Q: The target is a DUF1566 domain-containing protein from Gammaproteobacteria: MFTNSPSKIALHSLGGSVNNGFTQEIGTSGPAGDFFWFTRENASRLCATYGNESLAGRTNWRLATKNELKLELFNTYGNMFNARGWPVRLSYWSSTSRGPGFLNASLKNGNEGASMGEEELYASCVSVP

The starting antibody Fv, numbered sequentially along each chain, is: VH: QVQLLESGAELARPGASVKLSCKASGYTFPNDRAQWVRQRPGQGLEWIGAIRLDSGLTRYSQKFKGKATLTADTSSSTASMQLSSLASEDSAVYYCARWTYNGEYWGQGTSVTVSS VL: DIQMTQSPSSLSASLGGKVTITCKANQDVKKEVAWYQHKPGKGPRLLIYYANVLDSGISSRFSGSGSGRDYSFSISNLEPEDAATYYCLQYKKGRMTFGGGTKLEIK

Modelled complex:
Amino acid sequence: MFTNSPSKIALHSLGGSVNNGFTQEIGTSGPAGDFFWFTRENASRLCATYGNESLAGRTNWRLATKNELKLELFNTYGNMFNARGWPVRLSYWSSTSRGPGFLNASLKNGNEGASMGEEELYASCVSVP
Amino acid sequence: QVQLLESGAELARPGASVKLSCKASGYTFPNDRAQWVRQRPGQGLEWIGAIRLDSGLTRYSQKFKGKATLTADTSSSTASMQLSSLASEDSAVYYCARWTYNGEYWGQGTSVTVSS
Amino acid sequence: DIQMTQSPSSLSASLGGKVTITCKANQDVKKEVAWYQHKPGKGPRLLIYYANVLDSGISSRFSGSGSGRDYSFSISNLEPEDAATYYCLQYKKGRMTFGGGTKLEIK
Repeated sequence: MFTNSPSKIALHSLGGSVNNGFTQEIGTSGPAGDFFWFTRENASRLCATYGNESLAGRTNWRLATKNELKLELFNTYGNMFNARGWPVRLSYWSSTSRGPGFLNASLKNGNEGASMGEEELYASCVSVP
Repeated sequence: QVQLLESGAELARPGASVKLSCKASGYTFPNDRAQWVRQRPGQGLEWIGAIRLDSGLTRYSQKFKGKATLTADTSSSTASMQLSSLASEDSAVYYCARWTYNGEYWGQGTSVTVSS
Repeated sequence: DIQMTQSPSSLSASLGGKVTITCKANQDVKKEVAWYQHKPGKGPRLLIYYANVLDSGISSRFSGSGSGRDYSFSISNLEPEDAATYYCLQYKKGRMTFGGGTKLEIK
């Protein structure tokens, strides 16, 4: 089970989590609304918060790996805004390290990259039974 | 094979500016991050900064803010660094690197000499 | 910016031997430390990241360890091509800092 990057409304309803800011989606790369972006560290903290709050009855939430984002989401469904209404204006953090930084993936077009931990990206948490 | 094509050696006077370039070949150029590092004679490596090639977003070492300006041109697969207000302490070898999801690739260095 | 104090500044060792290089940060860098090899006329080469993870294609003769502020890097079974200058790099918070470097000579 995967989460998208939380909207301002959705994260507020969970009692909040550490985040770094938000970007506005306007209906072209995501549903209209404000969606939080994170540093890499705070993306991991979001997933820990979901586990501590037992989101969807699950306690084992973690940040998705690059292969989970690329293979299980993008290669399976394509553009995740079109497929599931996810915000995709920004790339998504992964837990996958590569050199002095972390890998990321676009859920808009499947492009992969590497980012320093303080860059502004979305987060996807995953829970595997 | 990935190669970084760096601009040639520069000779400049104090107070001038130079622009160094770093063009990637052997792969496509969208989600890379270009980095710049220098080595002054007899000194160690110094990190200057990085730029995301898709967005133009930059991050600089505090020491090089105002000294270095990083830009990128996606259409030519080129990252560039302008060094301004050159002084003798800016004489160094400057390396570019591309940090990609497949690995990290380095140029062989571009010499900048600042003399009156 | 975070300071990295690397020691020793130079080192001489015999073929087949082992050397250890240390770096100390002035604050906790949470294992976001890399080790680079640099030879004259070539660009730097990444060996190790996240304190102890070998980069792809790097010999297991290279190793790293450490946490908090204190980090170590070792080369075992020294070979002639290991003659180089070695640098630690902290990359916490996206503003990187190299250590002062260690020049390794092989006798």

A: All structures and binding effects discussed here are computed predictions, not measurements.

Q: What does VL Ser56Thr do?

A: It is predicted to be harmless but no help, so the parent sequence stays. Serine only grazes target Arg98, and threonine makes no lasting contact. VL position 56 seems peripheral, although the model also loses the salt bridge from VH Arg59 to target Glu118.

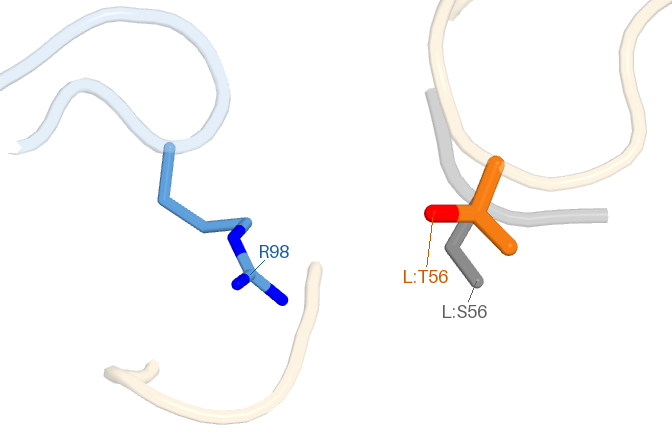
VL Ser56Thr beside target Arg98, with the old side chain gray, the new one orange and the target blue. Throughout, dashed lines are the polar contacts of just the one model drawn; the description keeps to bonds found in a majority of the models.

Q: What about VH Tyr101Gln/VL Glu32Tyr?

A: Predicted affinity decreases, and the pair is dropped. In the parent sequence, VH Tyr101 rests against target Glu112 and Gly113, while VL Glu32 brushes target Phe102. The variant cannot be placed reliably, so its contacts offer no explanation.

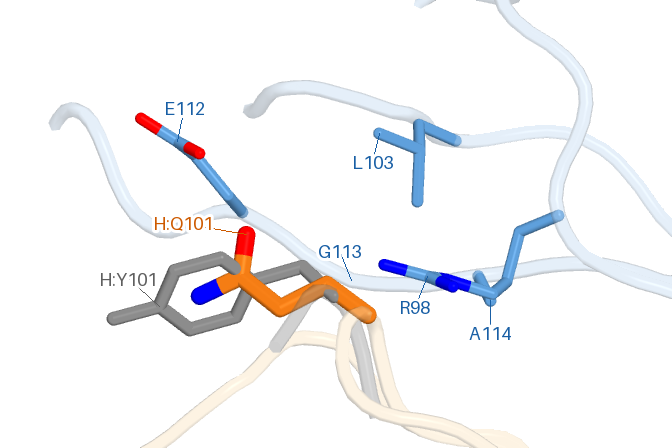
VH Tyr101Gln with target Arg98, Leu103, Glu112 and Gly113.

Q: And VH Asn31Ser/VL Glu32Tyr?

A: This variant is predicted to bind much more weakly and is discarded. The original residues touch the target only lightly, VH Asn31 along Asn111 to Ala114 and VL Glu32 at Phe102. The new binding geometry is again uncertain. The bulky VL Tyr32 is the shared suspect, but it is not tested alone.

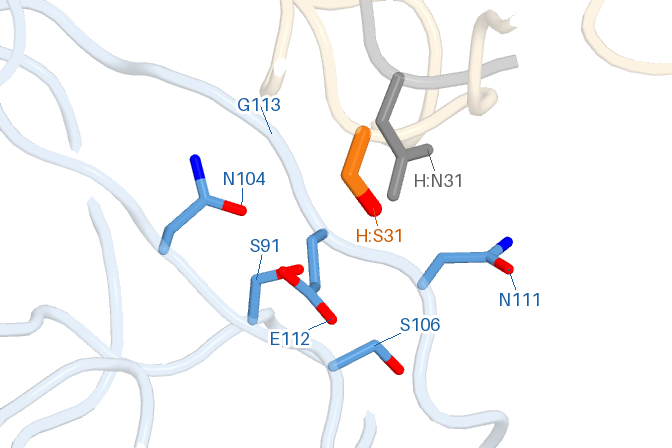
VH Asn31Ser with target Asn104, Asn111, Glu112 and Gly113.

Q: How does VH Arg52Lys/VL Lys93Asn fare?

A: It is predicted to bind more tightly and becomes the parent sequence. VH Lys52 preserves arginine's salt bridge to target Glu119 and also lies against that residue. VL Asn93 settles against target Glu118, which lysine scarcely reached. Closer packing on this acidic loop may help, though neither mutation can be credited separately.

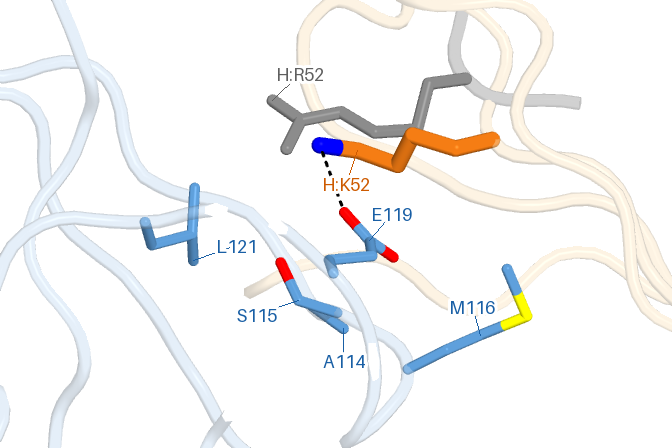
VH Arg52Lys with target Ser115, Met116 and Glu119.

Q: What happens with VH Trp99Tyr?

A: Predicted affinity increases, and the mutation is kept. In the parent sequence, tryptophan contacts target Pro100 and Ala114. Tyrosine retains both, extends the packing and hydrogen-bonds to the target backbone at Arg98, Gly101 and Phe102. A smaller ring with a hydroxyl apparently suits this loop's exposed backbone.

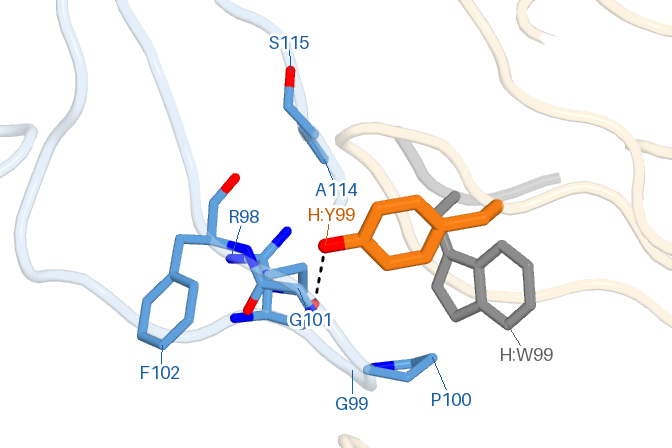
VH Trp99Tyr with target Arg98 to Phe102, Ala114 and Ser115.

Q: And VH Thr28Ile/VH Leu57Lys?

A: The pair is predicted to be helpful and is carried forward. Neither original residue has a stable target contact, nor does VH Ile28. VH Lys57, however, forms a salt bridge with target Glu120, and VH Arg33 gains hydrogen bonds to target Ala114 and Ser115. The added charge pair is a plausible cause, though it is not isolated.

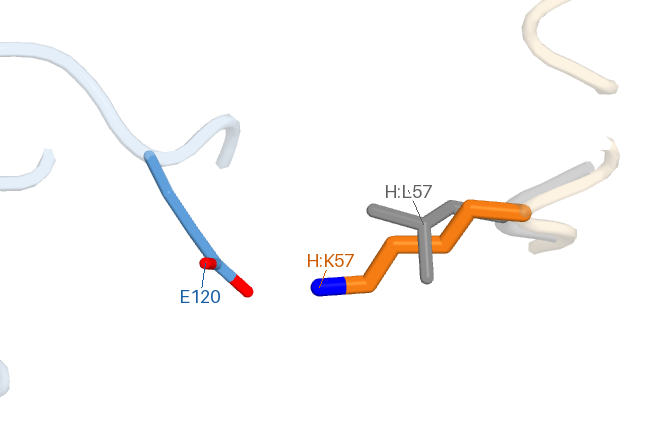
VH Leu57Lys with target Glu120.

Q: What does VL Glu32Asp do?

A: Predicted affinity decreases sharply, so glutamate stays. Aspartate has the same charge but is one carbon shorter, and it loses the packing against target Phe102. The two VH Arg33 hydrogen bonds also disappear. Reach therefore seems to matter here.

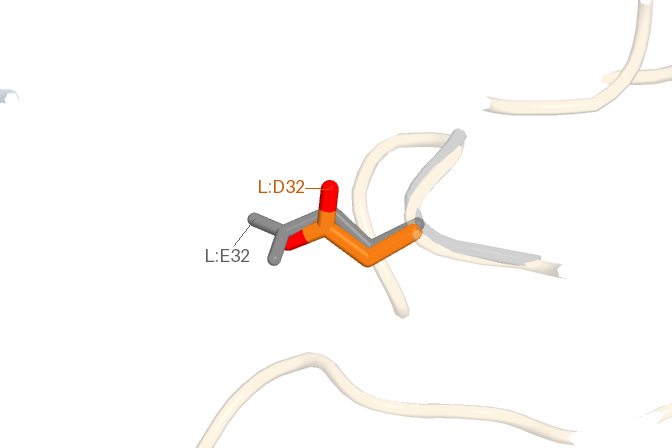
VL Glu32Asp, with the old binder overlaid on the new pose and no target residue near enough to draw.

Q: How about VL Tyr49Phe/VL Gly94Lys?

A: The variant is predicted to bind far more weakly and is set aside. VL Phe49 covers target Ser97 to Gly99 as tyrosine does, and VL Lys94 turns a glancing contact with target Glu118 into packing and a backbone hydrogen bond. These local contacts do not explain the loss. Elsewhere, VH Arg33 loses its hydrogen bonds and VH Gln35 leaves target Met116.

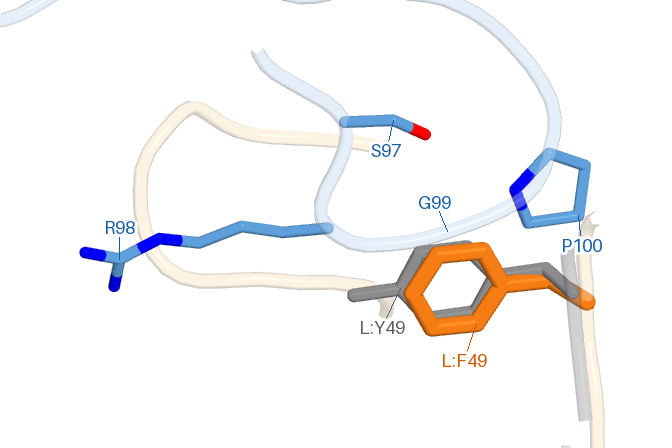
VL Tyr49Phe with target Ser97 to Pro100.

Q: And VH Arg59Glu?

A: It is predicted to be very harmful, and arginine is retained. Arginine lies against target Glu118 and forms a salt bridge with it, whereas glutamate holds no contact. The bridge from VH Arg33 to target Glu119 goes too. The acidic loop probably repels the reversed charge.

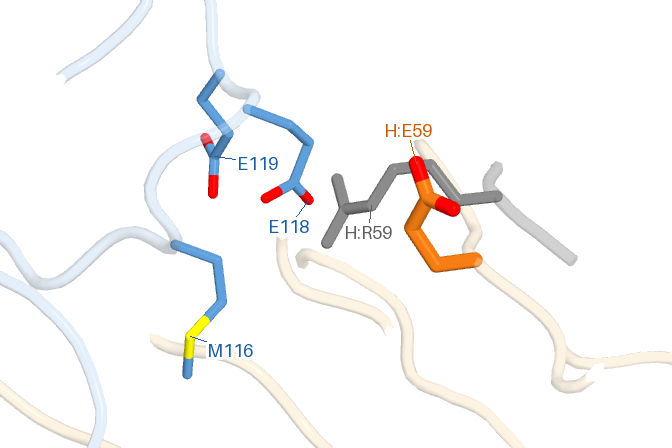
VH Arg59Glu with target Met116, Glu118 and Glu119.

Q: What comes of VH Pro30Phe/VL Tyr91Phe?

A: Weaker binding is predicted, so neither is kept. VH Phe30 reaches target Asn111, where proline had no steady contact, while the ring at VL position 91 moves from target Pro100 to Met116. The binder shifts, and VH Arg33 trades target Glu119 for Glu118. The rearrangement may cost more than the new contacts return.

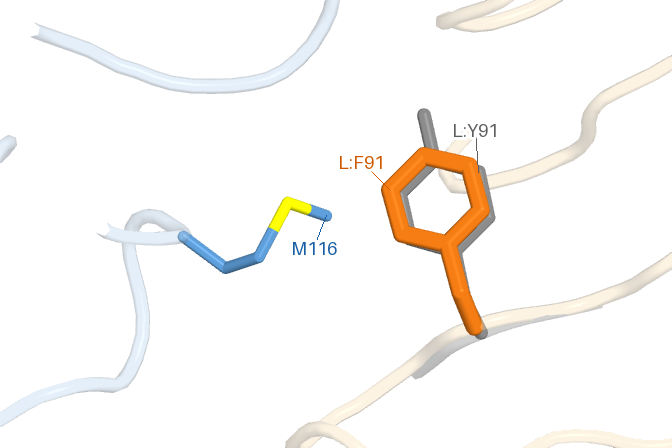
VL Tyr91Phe with target Met116, the old binder overlaid on the new pose.

Q: What about VH Arg33Pro/VH Tyr101Ser?

A: Predicted affinity decreases greatly, and the parent sequence stands. Proline cannot replace arginine's salt bridge to target Glu119 or its hydrogen bonds to Ala114 and Ser115. Serine still touches target Leu103 and Glu112 but loses Gly113 and the backbone hydrogen bond to Arg98. Either set of losses could be responsible.

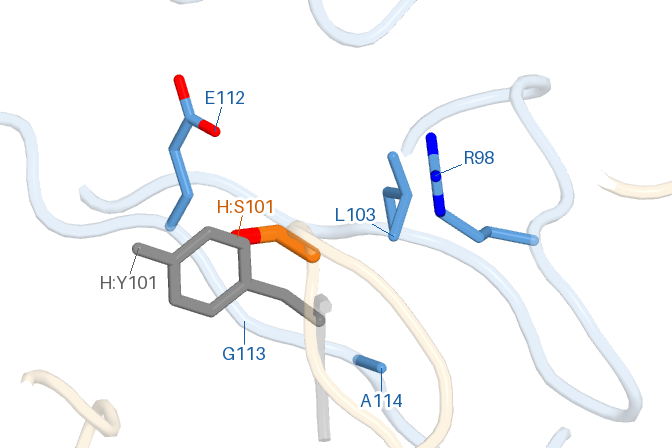
VH Tyr101Ser with target Arg98, Leu103, Glu112 and Gly113.

Q: And VH Tyr101Leu/VL Glu32Ile?

A: This pair is predicted to be harmful and is dropped. VH Leu101 keeps most of tyrosine's contacts but not target Gly113, and VL Ile32 loses glutamate's contact with target Phe102. The binder also shifts. Hydrophobicity alone seems a poor substitute for the original shapes.

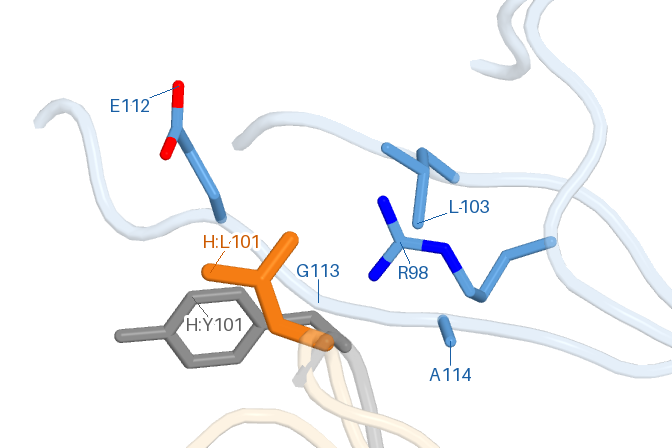
VH Tyr101Leu with target Arg98, Leu103, Glu112 and Gly113.

Q: How does VH Tyr101Glu/VL Tyr91His do?

A: It is predicted to bind much more weakly and is not kept. VH Glu101 loses target Leu103 and puts a negative charge beside target Glu112, which probably repels it. VL His91 keeps target Pro100 and adds Met116 as the binder moves. The two effects cannot be separated.

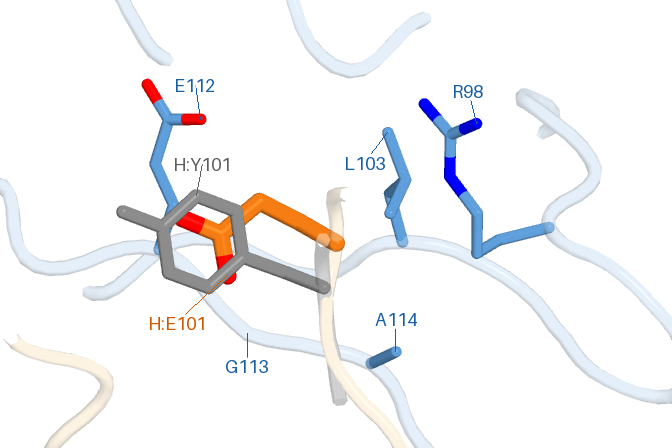
VH Tyr101Glu with target Arg98, Leu103, Glu112 and Gly113.

Q: What about VH Lys52Arg/VL Lys92Tyr?

A: Predicted affinity increases, making this the parent sequence. VH Lys52 by now only rests against target Glu119, and restoring arginine recovers the salt bridge. VL Tyr92 leans on Glu41 in a target helix that lysine hardly touched. Both residues at VH position 52 appear in helpful pairs, so neither is shown to be superior.

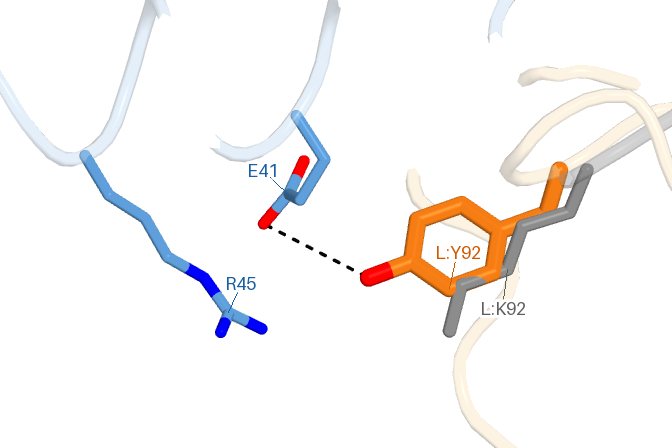
VL Lys92Tyr with target Glu41 and Arg45.

Q: And VH Tyr99Ile/VL Leu89Lys?

A: The variant is predicted to bind far more weakly and is rejected. No reliable complex emerges, so the reasons are tentative. Isoleucine lacks the ring and hydroxyl with which VH Tyr99 engages target Arg98 to Phe102. Lysine may also bury a charge where VL Leu89 skims target Pro100.

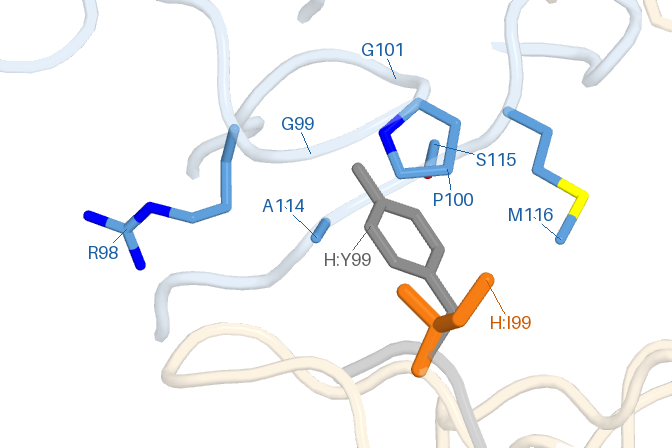
VH Tyr99Ile overlaid on the earlier design's pose, with target Arg98 to Phe102 and Ala114 to Met116.

Q: Which design is best overall?

A: It carries VH Thr28Ile/VH Leu57Lys/VH Trp99Tyr/VL Lys92Tyr/VL Lys93Asn and is predicted to bind far more tightly than the start: VH: QVQLLESGAELARPGASVKLSCKASGYIFPNDRAQWVRQRPGQGLEWIGAIRLDSGKTRYSQKFKGKATLTADTSSSTASMQLSSLASEDSAVYYCARYTYNGEYWGQGTSVTVSS VL: DIQMTQSPSSLSASLGGKVTITCKANQDVKKEVAWYQHKPGKGPRLLIYYANVLDSGISSRFSGSGSGRDYSFSISNLEPEDAATYYCLQYYNGRMTFGGGTKLEIK

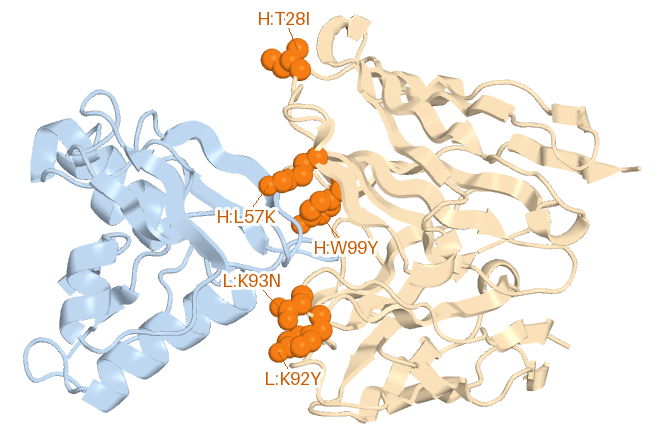
The final complex, with the target pale blue, the binder pale orange and side chains that differ from the start as orange spheres.

Q: What does this target want from a binder?

A: The predictions favor positive side chains along the target's acidic loop: VH Arg59 for Glu118, VH Arg33 and a basic VH residue 52 for Glu119, and VH Lys57 for Glu120.

They also favor tyrosines around target Ser97 to Leu103. VH Tyr99 is the clearest case, combining packing with hydrogen bonds to the backbone, supported by VH Tyr101 and VL Tyr49, Tyr50 and Tyr91. VL Tyr92 covers target Glu41, while VL Glu32 has the length to reach target Phe102 despite the like charge on Glu41 nearby.

The predictions argue most directly against an acid at VH position 59 or shortening VL Glu32. Paired mutations also caution against replacing VH Arg33, VH Tyr99, VH Tyr101 or VL Tyr91, and against adding local contacts at the expense of the existing network.